# A nanobody against an HMA domain from Sulfolobus acidocaldarius

Target, an HMA domain-containing protein: MDEFNKKEINNELRVMRFQVFDVECGNCVYKIKRALATLPDVVDINITPDFDNSKAVVILRYKGNLDKREIEEILKEISEESPYHEYKAVWES

Starting nanobody: DVQLVESGGGLVNPGGSLRLSCAASGRSISTYITGWFRQAPGKEREFVVAILNRVALDDAVSLEGRFTISRDNAKNTVYLQINSLRPEDTAVYYCASTPNLLSFSPPDPSDYDYWGQGTLVTVSS

Predicted complex (target, then binder):
Amino acid sequence: MDEFNKKEINNELRVMRFQVFDVECGNCVYKIKRALATLPDVVDINITPDFDNSKAVVILRYKGNLDKREIEEILKEISEESPYHEYKAVWES
Amino acid sequence: DVQLVESGGGLVNPGGSLRLSCAASGRSISTYITGWFRQAPGKEREFVVAILNRVALDDAVSLEGRFTISRDNAKNTVYLQINSLRPEDTAVYYCASTPNLLSFSPPDPSDYDYWGQGTLVTVSS
């Protein structure tokens, strides 16, 4: 009952859009997508890379609550597993 | 340890559908990356799709949207729905799973710790 109530309360589909920097290759995209997929209630992840400028646009669709700090922490974690990249989120205003 | 058993394979006509099941035992795989590979006769093993939580890990280009992955955590089971089957889909389908989310590449079979024995899908020509 509690999990049903929690999911019902947070069942509205929401969207978050941000950029990630230091995205230089397709393997970067897979790493970011895998890491963001660990967030609870994320339903879809669209990543559009711009490798020439070492960045990507990320669109998350999710149910429930998602804090920008959760995104930043996950990007920090995958940055620590790679000696070649430091992924950073950039938020609009 | 985790044991994976695939089922649901068989002989189907072109245009048909199948749902493959990957039942896990020994430990919950609800937080694992679990996915499907296939190997056609005379070909190398090919990544199909993986799932982490509710998110399909695919490249969005291959397999033309005919393959849908899902999971039922209460049954500790991951599913692969295959629609609009073609003779080219004939292969042994393998389920694979890993708790290791760091340094993981979904298409790379060496990154998966646990493997099933496979289930054969044959699409008549």
């Amino acid at each position: 009952m509690d999990e049903f109530n929690k999911k019902e309360i947070n069942n509205e589909l929401r969207v978050m859009r941000f950029q990630v920097f230091d995205v230089e290759c397709g393997n970067c995209v897979y790493k970011i997508k895998r890491a963001l997929a660990t967030l609870p209630d994320v339903v879809d992840i669209n990543i559009t890379p711009d490798f020439d400028n070492s960045k990507a646009v990320v669109i998350l669709r999710y149910k429930g609550n998602l804090d920008k700090r959760e995104i930043e922490e996950i990007l920090k974690e995958i940055s620590e597993e790679s000696p070649y990249h430091e992924y950073k989120a950039v938020w609009e205003s | 340890d985790v044991q994976l058993v695939e089922s649901g394979g068989g002989l189907v006509n072109p245009g048909g559908s199948l749902r493959l099941s990957c039942a896990a035992s020994g430990r919950s795989i609800s937080t694992y990356i679990t996915g499907w590979f296939r190997q056609a006769p005379g070909k190398e093993r090919e990544f199909v799709v993986a799932i982490l939580n509710r998110v399909a890990l695919d490249d969005a280009v291959s397999l033309e949207g005919r393959f849908t992955i899902s999971r039922d955590n209460a049954k500790n089971t991951v599913y692969l729905q295959i629609n609009s089957l073609r003779p080219e889909d004939t292969a042994v389908y393998y389920c694979a799973s890993t708790p290791n989310l760091l340094s993981f590449s979904p298409p790379d079979p060496s990154d998966y710790d646990y493997w099933g024995q496979g289930t054969l899908v044959t699409v008549s020509s």

The site centered on the target's helical stretch from G26 to T38, flanked by a strand (V43 to I47) and another helical segment (I74 to E81). The nanobody met it mainly through CDR2 and CDR3. Numbering is sequential along each chain, and all mutations were in the nanobody. Every structure and outcome here was computed, and no affinity was measured.

## 1. L57->Y

L57 in CDR2 grazed the target's K33, R34 and A37. With tyrosine there, the model judged binding less likely than for the starting design. No reliable pose emerged; the ring may have been too bulky against the helix.

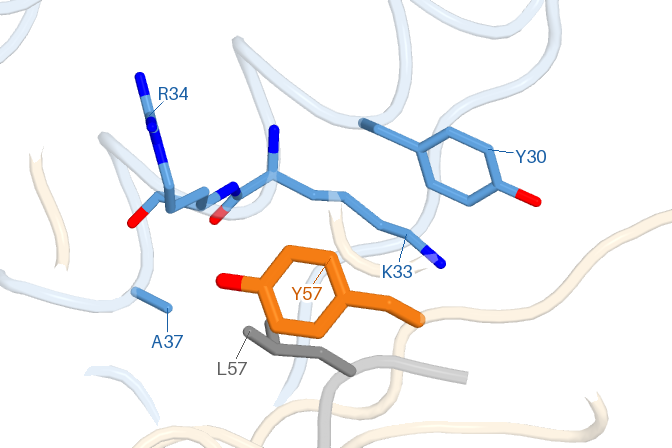
L57->Y near target Y30, K33, R34 and A37, with the old side chain gray, the new one orange and target residues blue. These views use one predicted model apiece and draw its polar contacts as dashes; the text follows the consensus of the predictions, so the two can differ.

## 2. R54->Q, A56->P, S105->D

In CDR2, R54 sat near the target's similarly charged K7 and A56 brushed K33; CDR3's S105 had no steady partner. Predicted chances of binding fell. The complex was too uncertain to blame any one mutation.

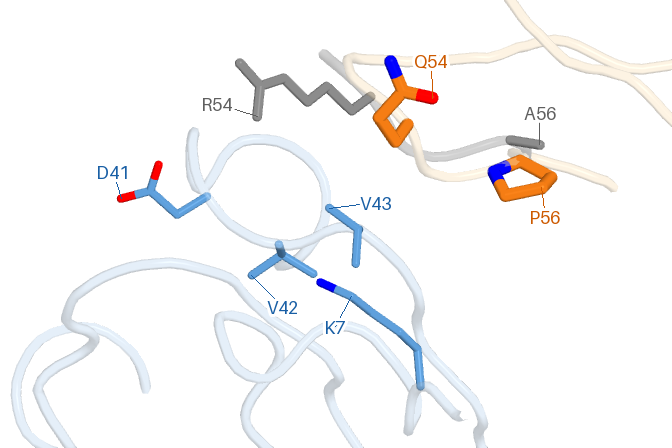
R54->Q and A56->P with target K7, D41, V42 and V43.

## 3. R54->T

This variant changed only the arginine beside target K7. By the model it was far more likely to bind, and it became the best design so far.

T54 hydrogen-bonded to the target's V43 backbone. Nanobody L57, D59 and A60 settled against target Y30, G26 and P49, respectively, while hydrogen bonds from N53 to target A37 and L101 to target R34 disappeared. Trading a repelled charge for a short polar group probably let CDR2 seat better.

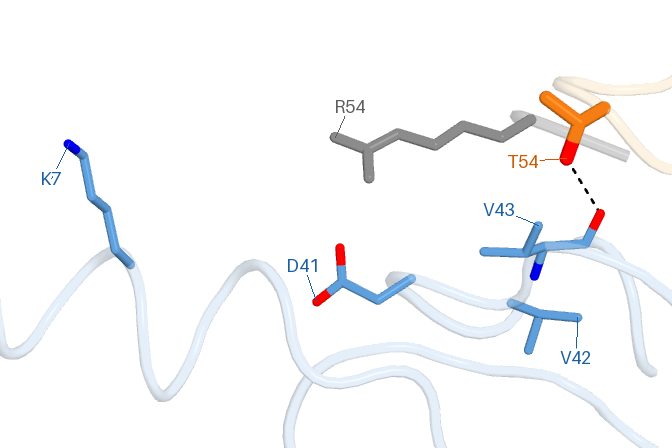
R54->T with target K7, D41, V42 and V43.

## 4. I33->L, T54->R, L101->V

CDR1's I33 rested on target R34, T54 bonded to V43, and CDR3's L101 skimmed T38. The model found this variant much less likely to bind. L33 kept its contact and V101 stayed peripheral, but R54 touched V43 without the hydrogen bond. Restoring arginine was the likeliest cause, though not isolated here.

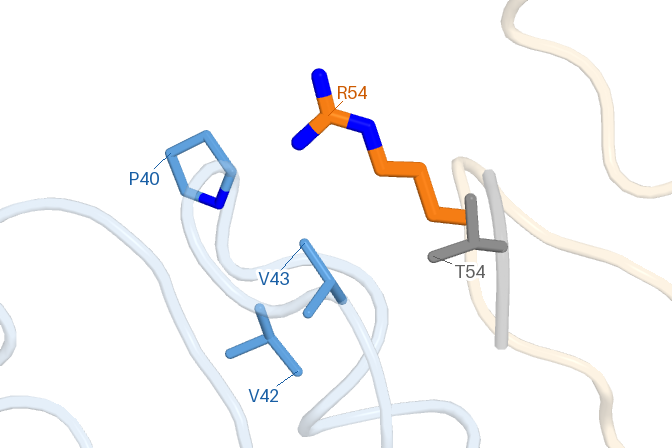
T54->R with target P40, V42 and V43.

## 5. F104->W

F104 in CDR3 lay against target R34, A35 and I78. Tryptophan made predicted binding far less likely. It gave no dependable pose, perhaps because the larger ring fitted poorly between the helices.

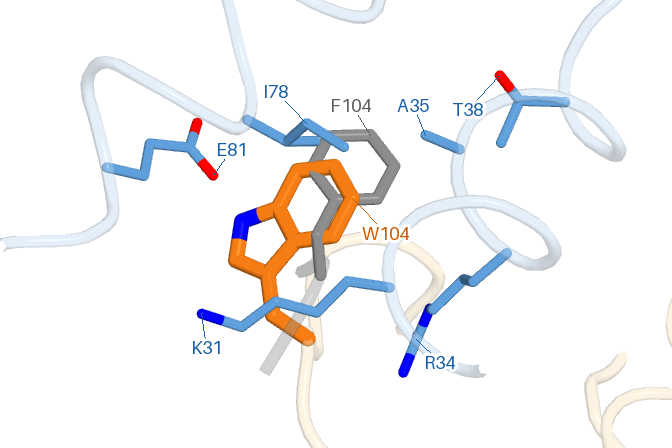
F104->W with target R34, A35, I78 and E81.

## 6. L57->M, S103->D, P107->V

L57 contacted target Y30, K33 and R34; in CDR3, S103 made a backbone hydrogen bond with R34 and P107 leaned on Y30. The modelled likelihood of binding dropped sharply. Without a settled pose, the mutations' effects could not be separated.

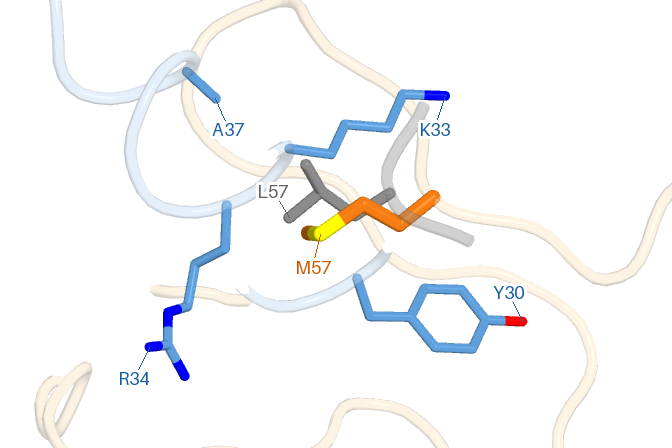
L57->M with target Y30, K33, R34 and A37.

## 7. D59->E, N100->F, F104->Y

CDR2's D59 touched target G26, CDR3's N100 made a backbone hydrogen bond with R34, and F104 lay between the helices. Binding became much less likely in the model. The placement was unreliable, so contacts offered no explanation.

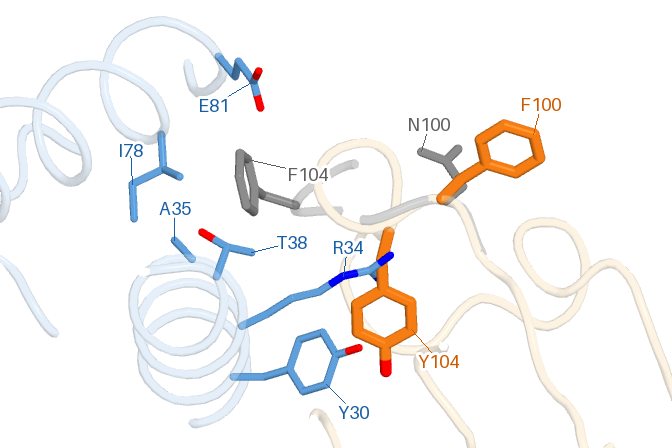
F104->Y and N100->F, laid onto the earlier design's pose, near target R34, A35 and I78.

## 8. F104->Y

Here the only change was a hydroxyl on the ring contacting target R34, A35 and I78. The model rated the variant less likely to bind. Y104 left that patch and merely grazed K31, suggesting that a polar tip suited the partly hydrophobic surface less well.

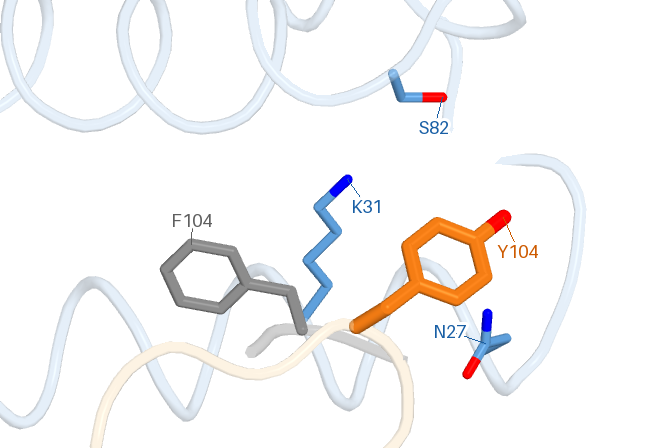
F104->Y with target N27, K31 and S82, the old binder laid onto the new pose.

## 9. L57->G, S103->A, Y112->F

L57 covered target Y30, K33 and R34, S103 bonded to R34, and CDR3's Y112 brushed Y30. Together the mutations left predicted binding far less likely. No trustworthy pose remained; losing leucine's nonpolar surface was one possible cause.

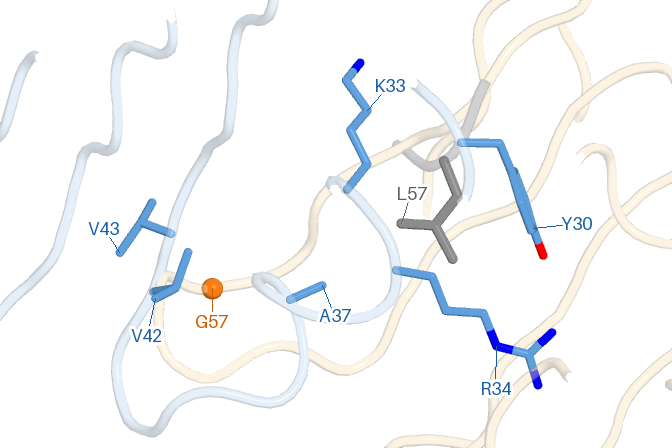
L57->G, laid onto the earlier design's pose, near target Y30, K33 and R34.

## 10. D58->E

D58 in CDR2 formed a salt bridge with target K33. Lengthening it made the nanobody much less likely to bind, by the model. The bridge survived, but nanobody V55, A60 and V61 lost target V42, P49 and F51, respectively. The extra methylene apparently shifted the loop, which new contacts with K33 and A37 did not offset.

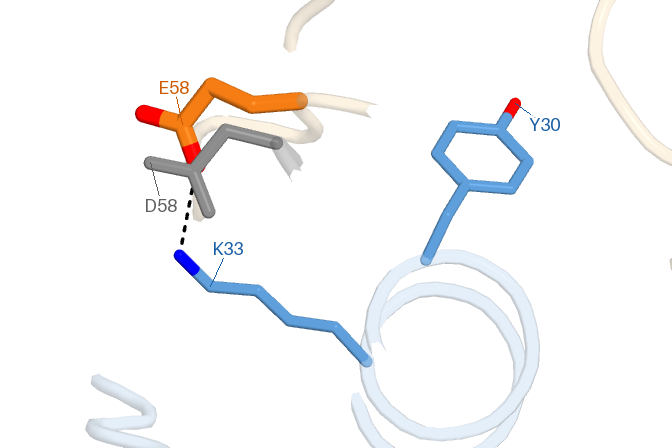
D58->E with target Y30 and K33.

## 11. D58->T

Threonine replaced the same partner of target K33. The predicted likelihood of binding declined, though less than with glutamate. T58 only skimmed V29, Y30 and K33, and contacts with target V42 and F51 were lost again. Side-chain length may therefore have mattered as well as charge.

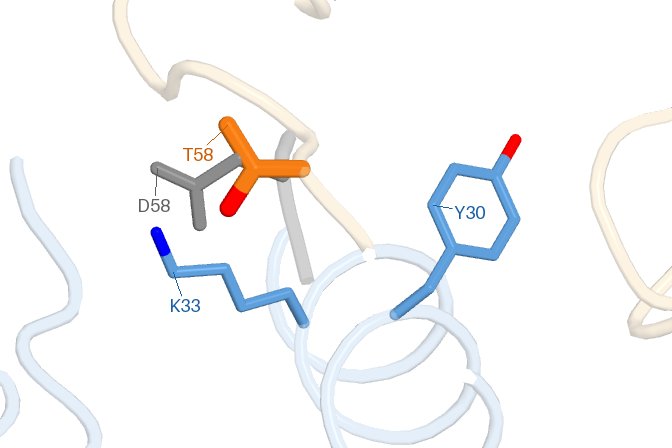
D58->T with target Y30 and K33.

## 12. D58->Y

An aromatic ring took the place of the acid facing target K33. This variant was far less likely to bind, according to the model. It could not be placed with confidence, plausibly because tyrosine both removed the charge and added bulk.

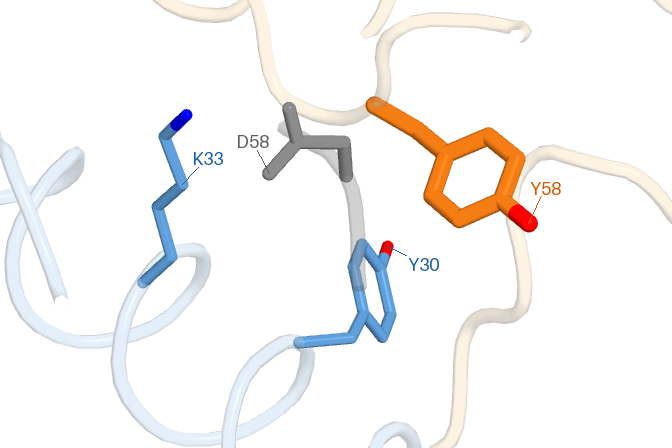
D58->Y with target Y30 and K33.

## 13. I33->M, D58->N, P107->Q

These nanobody positions contacted target R34, K33 and Y30, respectively. Modelled prospects of binding fell steeply. The pose was unresolved; asparagine could not form the salt bridge, but its effect was not isolated.

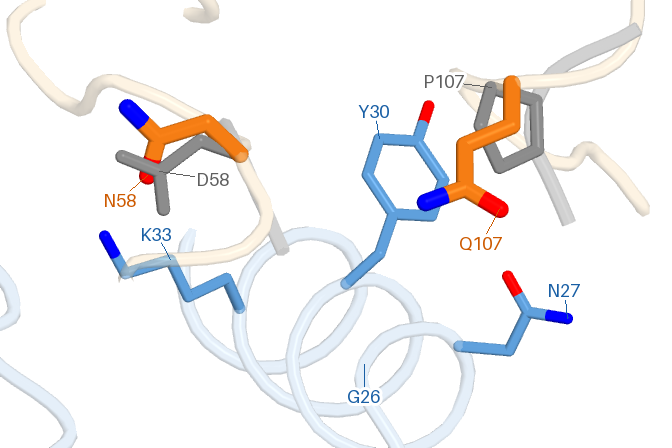
P107->Q and D58->N, laid onto the earlier design's pose, near target N27, Y30 and K33.

## 14. I33->A, S105->D, P107->R

I33 met target R34, S105 lightly touched Y30, K31 and R34, and P107 rested on Y30. The model considered binding much less likely and found no convincing arrangement. An arginine near target K31 might have been repelled, though any of the mutations could have contributed.

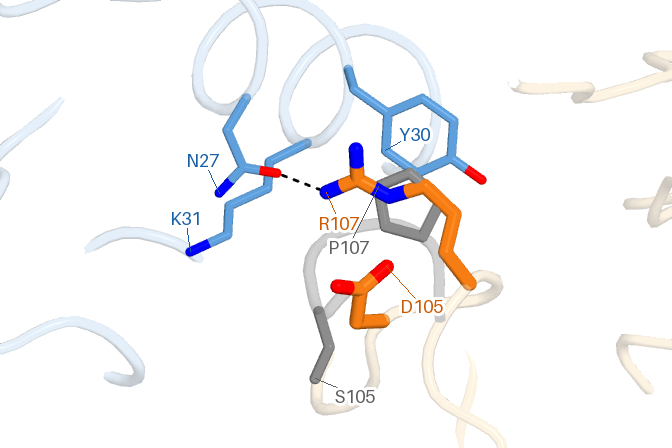
P107->R and S105->D with target N27, Y30 and K31.

## 15. I33->L, D59->E, F104->Y

I33 contacted target R34, D59 met G26, and F104 lay on R34, A35 and I78. The combination was predicted to be far less likely to bind. L33 loosened from R34, E59 only brushed N27, and Y104 contacted A35, I78 and E81. The drop exceeded that for tyrosine alone, suggesting an added cost from one or both companion mutations.

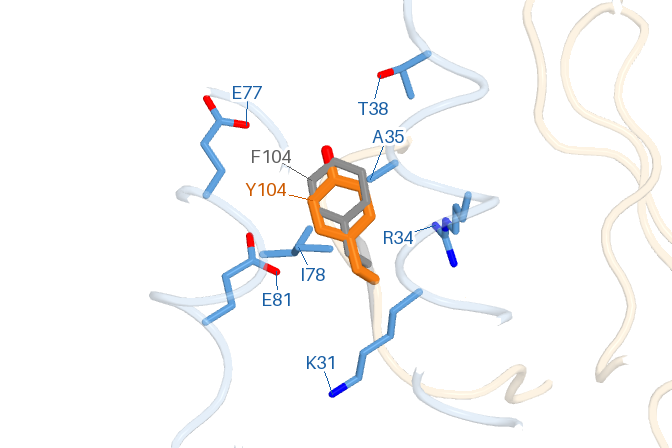
F104->Y with target R34, A35, I78 and E81.

## 16. V55->T, D58->E, F104->Q

CDR2's V55 nestled against target A37 and V42 through I45, D58 paired with K33, and F104 lay between the helices. Binding was much less likely by the model, with no credible pose. Glutamate alone had already been costly, and making hydrophobic contacts polar may have added to that.

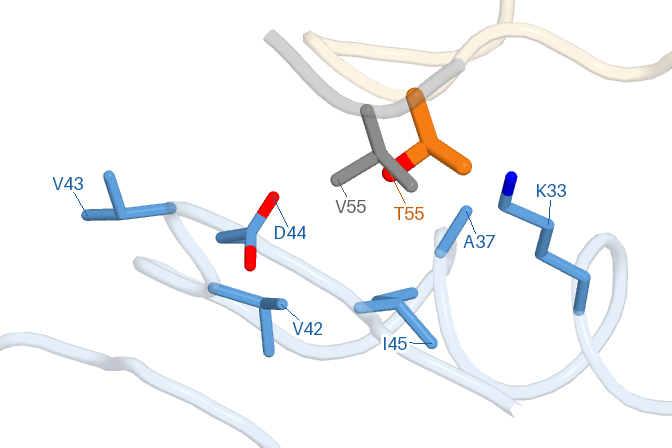
V55->T with target A37, V42, V43 and I45.

## 17. D59->T

D59 lay against target G26. With threonine, the model judged the nanobody more likely to bind, making this the best design so far. T59 kept the same contact, so contacts did not explain the gain. A neutral side chain may simply have been easier to shield from water beside glycine.

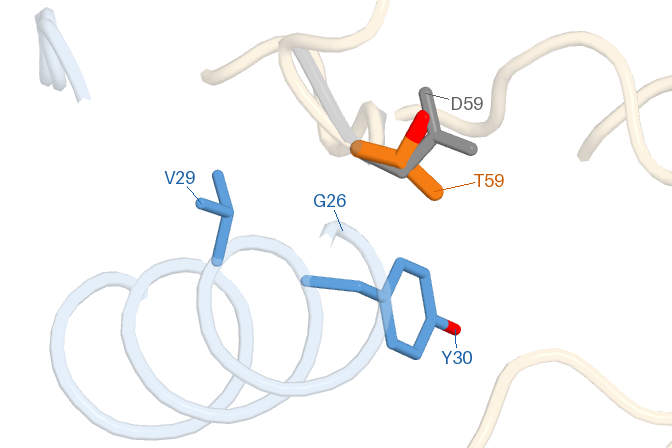
D59->T with target G26, V29 and Y30.

## 18. P107->Y

The P107 ring sat against target Y30. Substituting tyrosine greatly lowered the predicted chance of binding. The pose became uncertain, as with every replacement tried here, perhaps because proline both shaped CDR3 and fitted compactly against Y30.

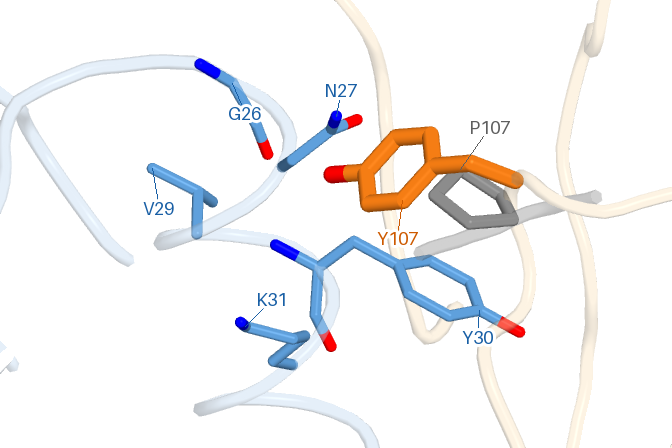
P107->Y, laid onto the earlier design's pose, near target N27, Y30 and K31.

## 19. S103->R, S105->K, P106->A

In CDR3, S103 made a backbone hydrogen bond with target R34, S105 grazed Y30 and K31, and P106 touched N27. The variant was more likely to bind, by the model, and was kept.

R103 stretched across target A35, T38 and I74, hydrogen-bonding to T38 and forming a salt bridge with E77. K105 lay against R34, while A106 skimmed Y30 and K31. Nanobody P107 gained target N27, and D58 added a backbone hydrogen bond with Y30. Arginine's reach to an acidic partner was an appealing explanation, but it was never tested alone.

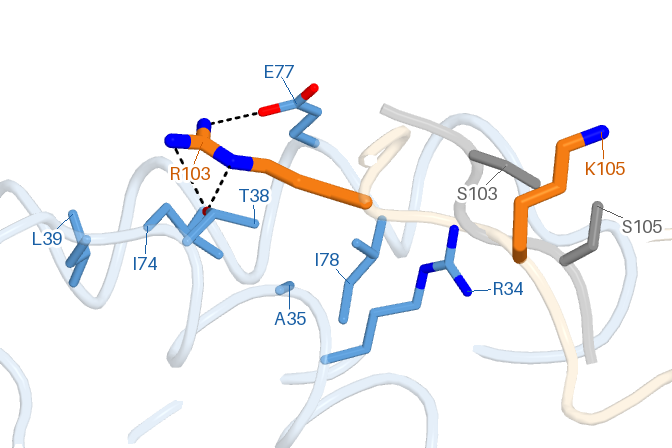
S103->R and S105->K with target R34, T38, I74 and E77, the old binder laid onto the new pose.

## What this target wants from a binder

The best design overall carried R54->T, D59->T, S103->R, S105->K and P106->A. Its modelled interface was confident, and it was predicted to be far more likely to bind than the starting nanobody.

Final sequence: DVQLVESGGGLVNPGGSLRLSCAASGRSISTYITGWFRQAPGKEREFVVAILNTVALDTAVSLEGRFTISRDNAKNTVYLQINSLRPEDTAVYYCASTPNLLRFKAPDPSDYDYWGQGTLVTVSS

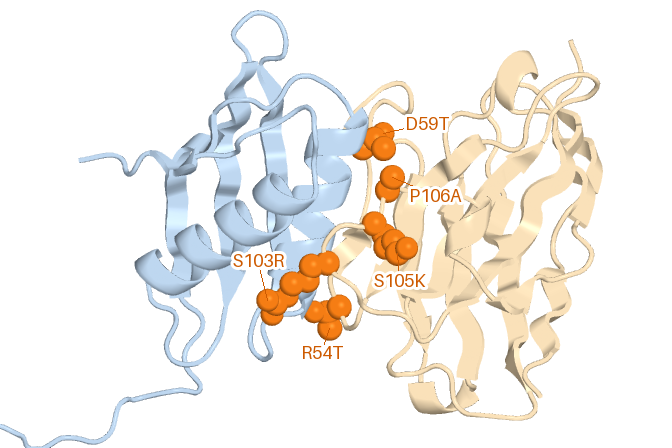
The whole final complex, target pale blue and nanobody pale orange, with side chains that differ from the start as orange spheres.

In CDR2, the predictions favored short, well-fitted side chains: threonine at 54 bonding to the target's V43 backbone, aspartate at 58 pairing with K33, and neutral threonine at 59 against G26. Nonpolar V55 and L57 covered the target's A37, V42 and I45 patch and the helix around Y30, with framework A60 and V61 reaching P49 and F51.

In CDR3, they favored phenylalanine at 104 against target I78 and proline at 107 against Y30. Arginine at 103 reaching E77 was supported only together with K105 and A106. Target R34 remained central, held by nanobody I33, L57 and K105 and by backbone hydrogen bonds from N100 and L102.

The predictions argued against arginine at 54 near target K7, tyrosine at 57, 58 or 107, and larger rings at 104. Even glutamate at 58, which kept its salt bridge, was disfavored, suggesting that the right charge also needed the right length.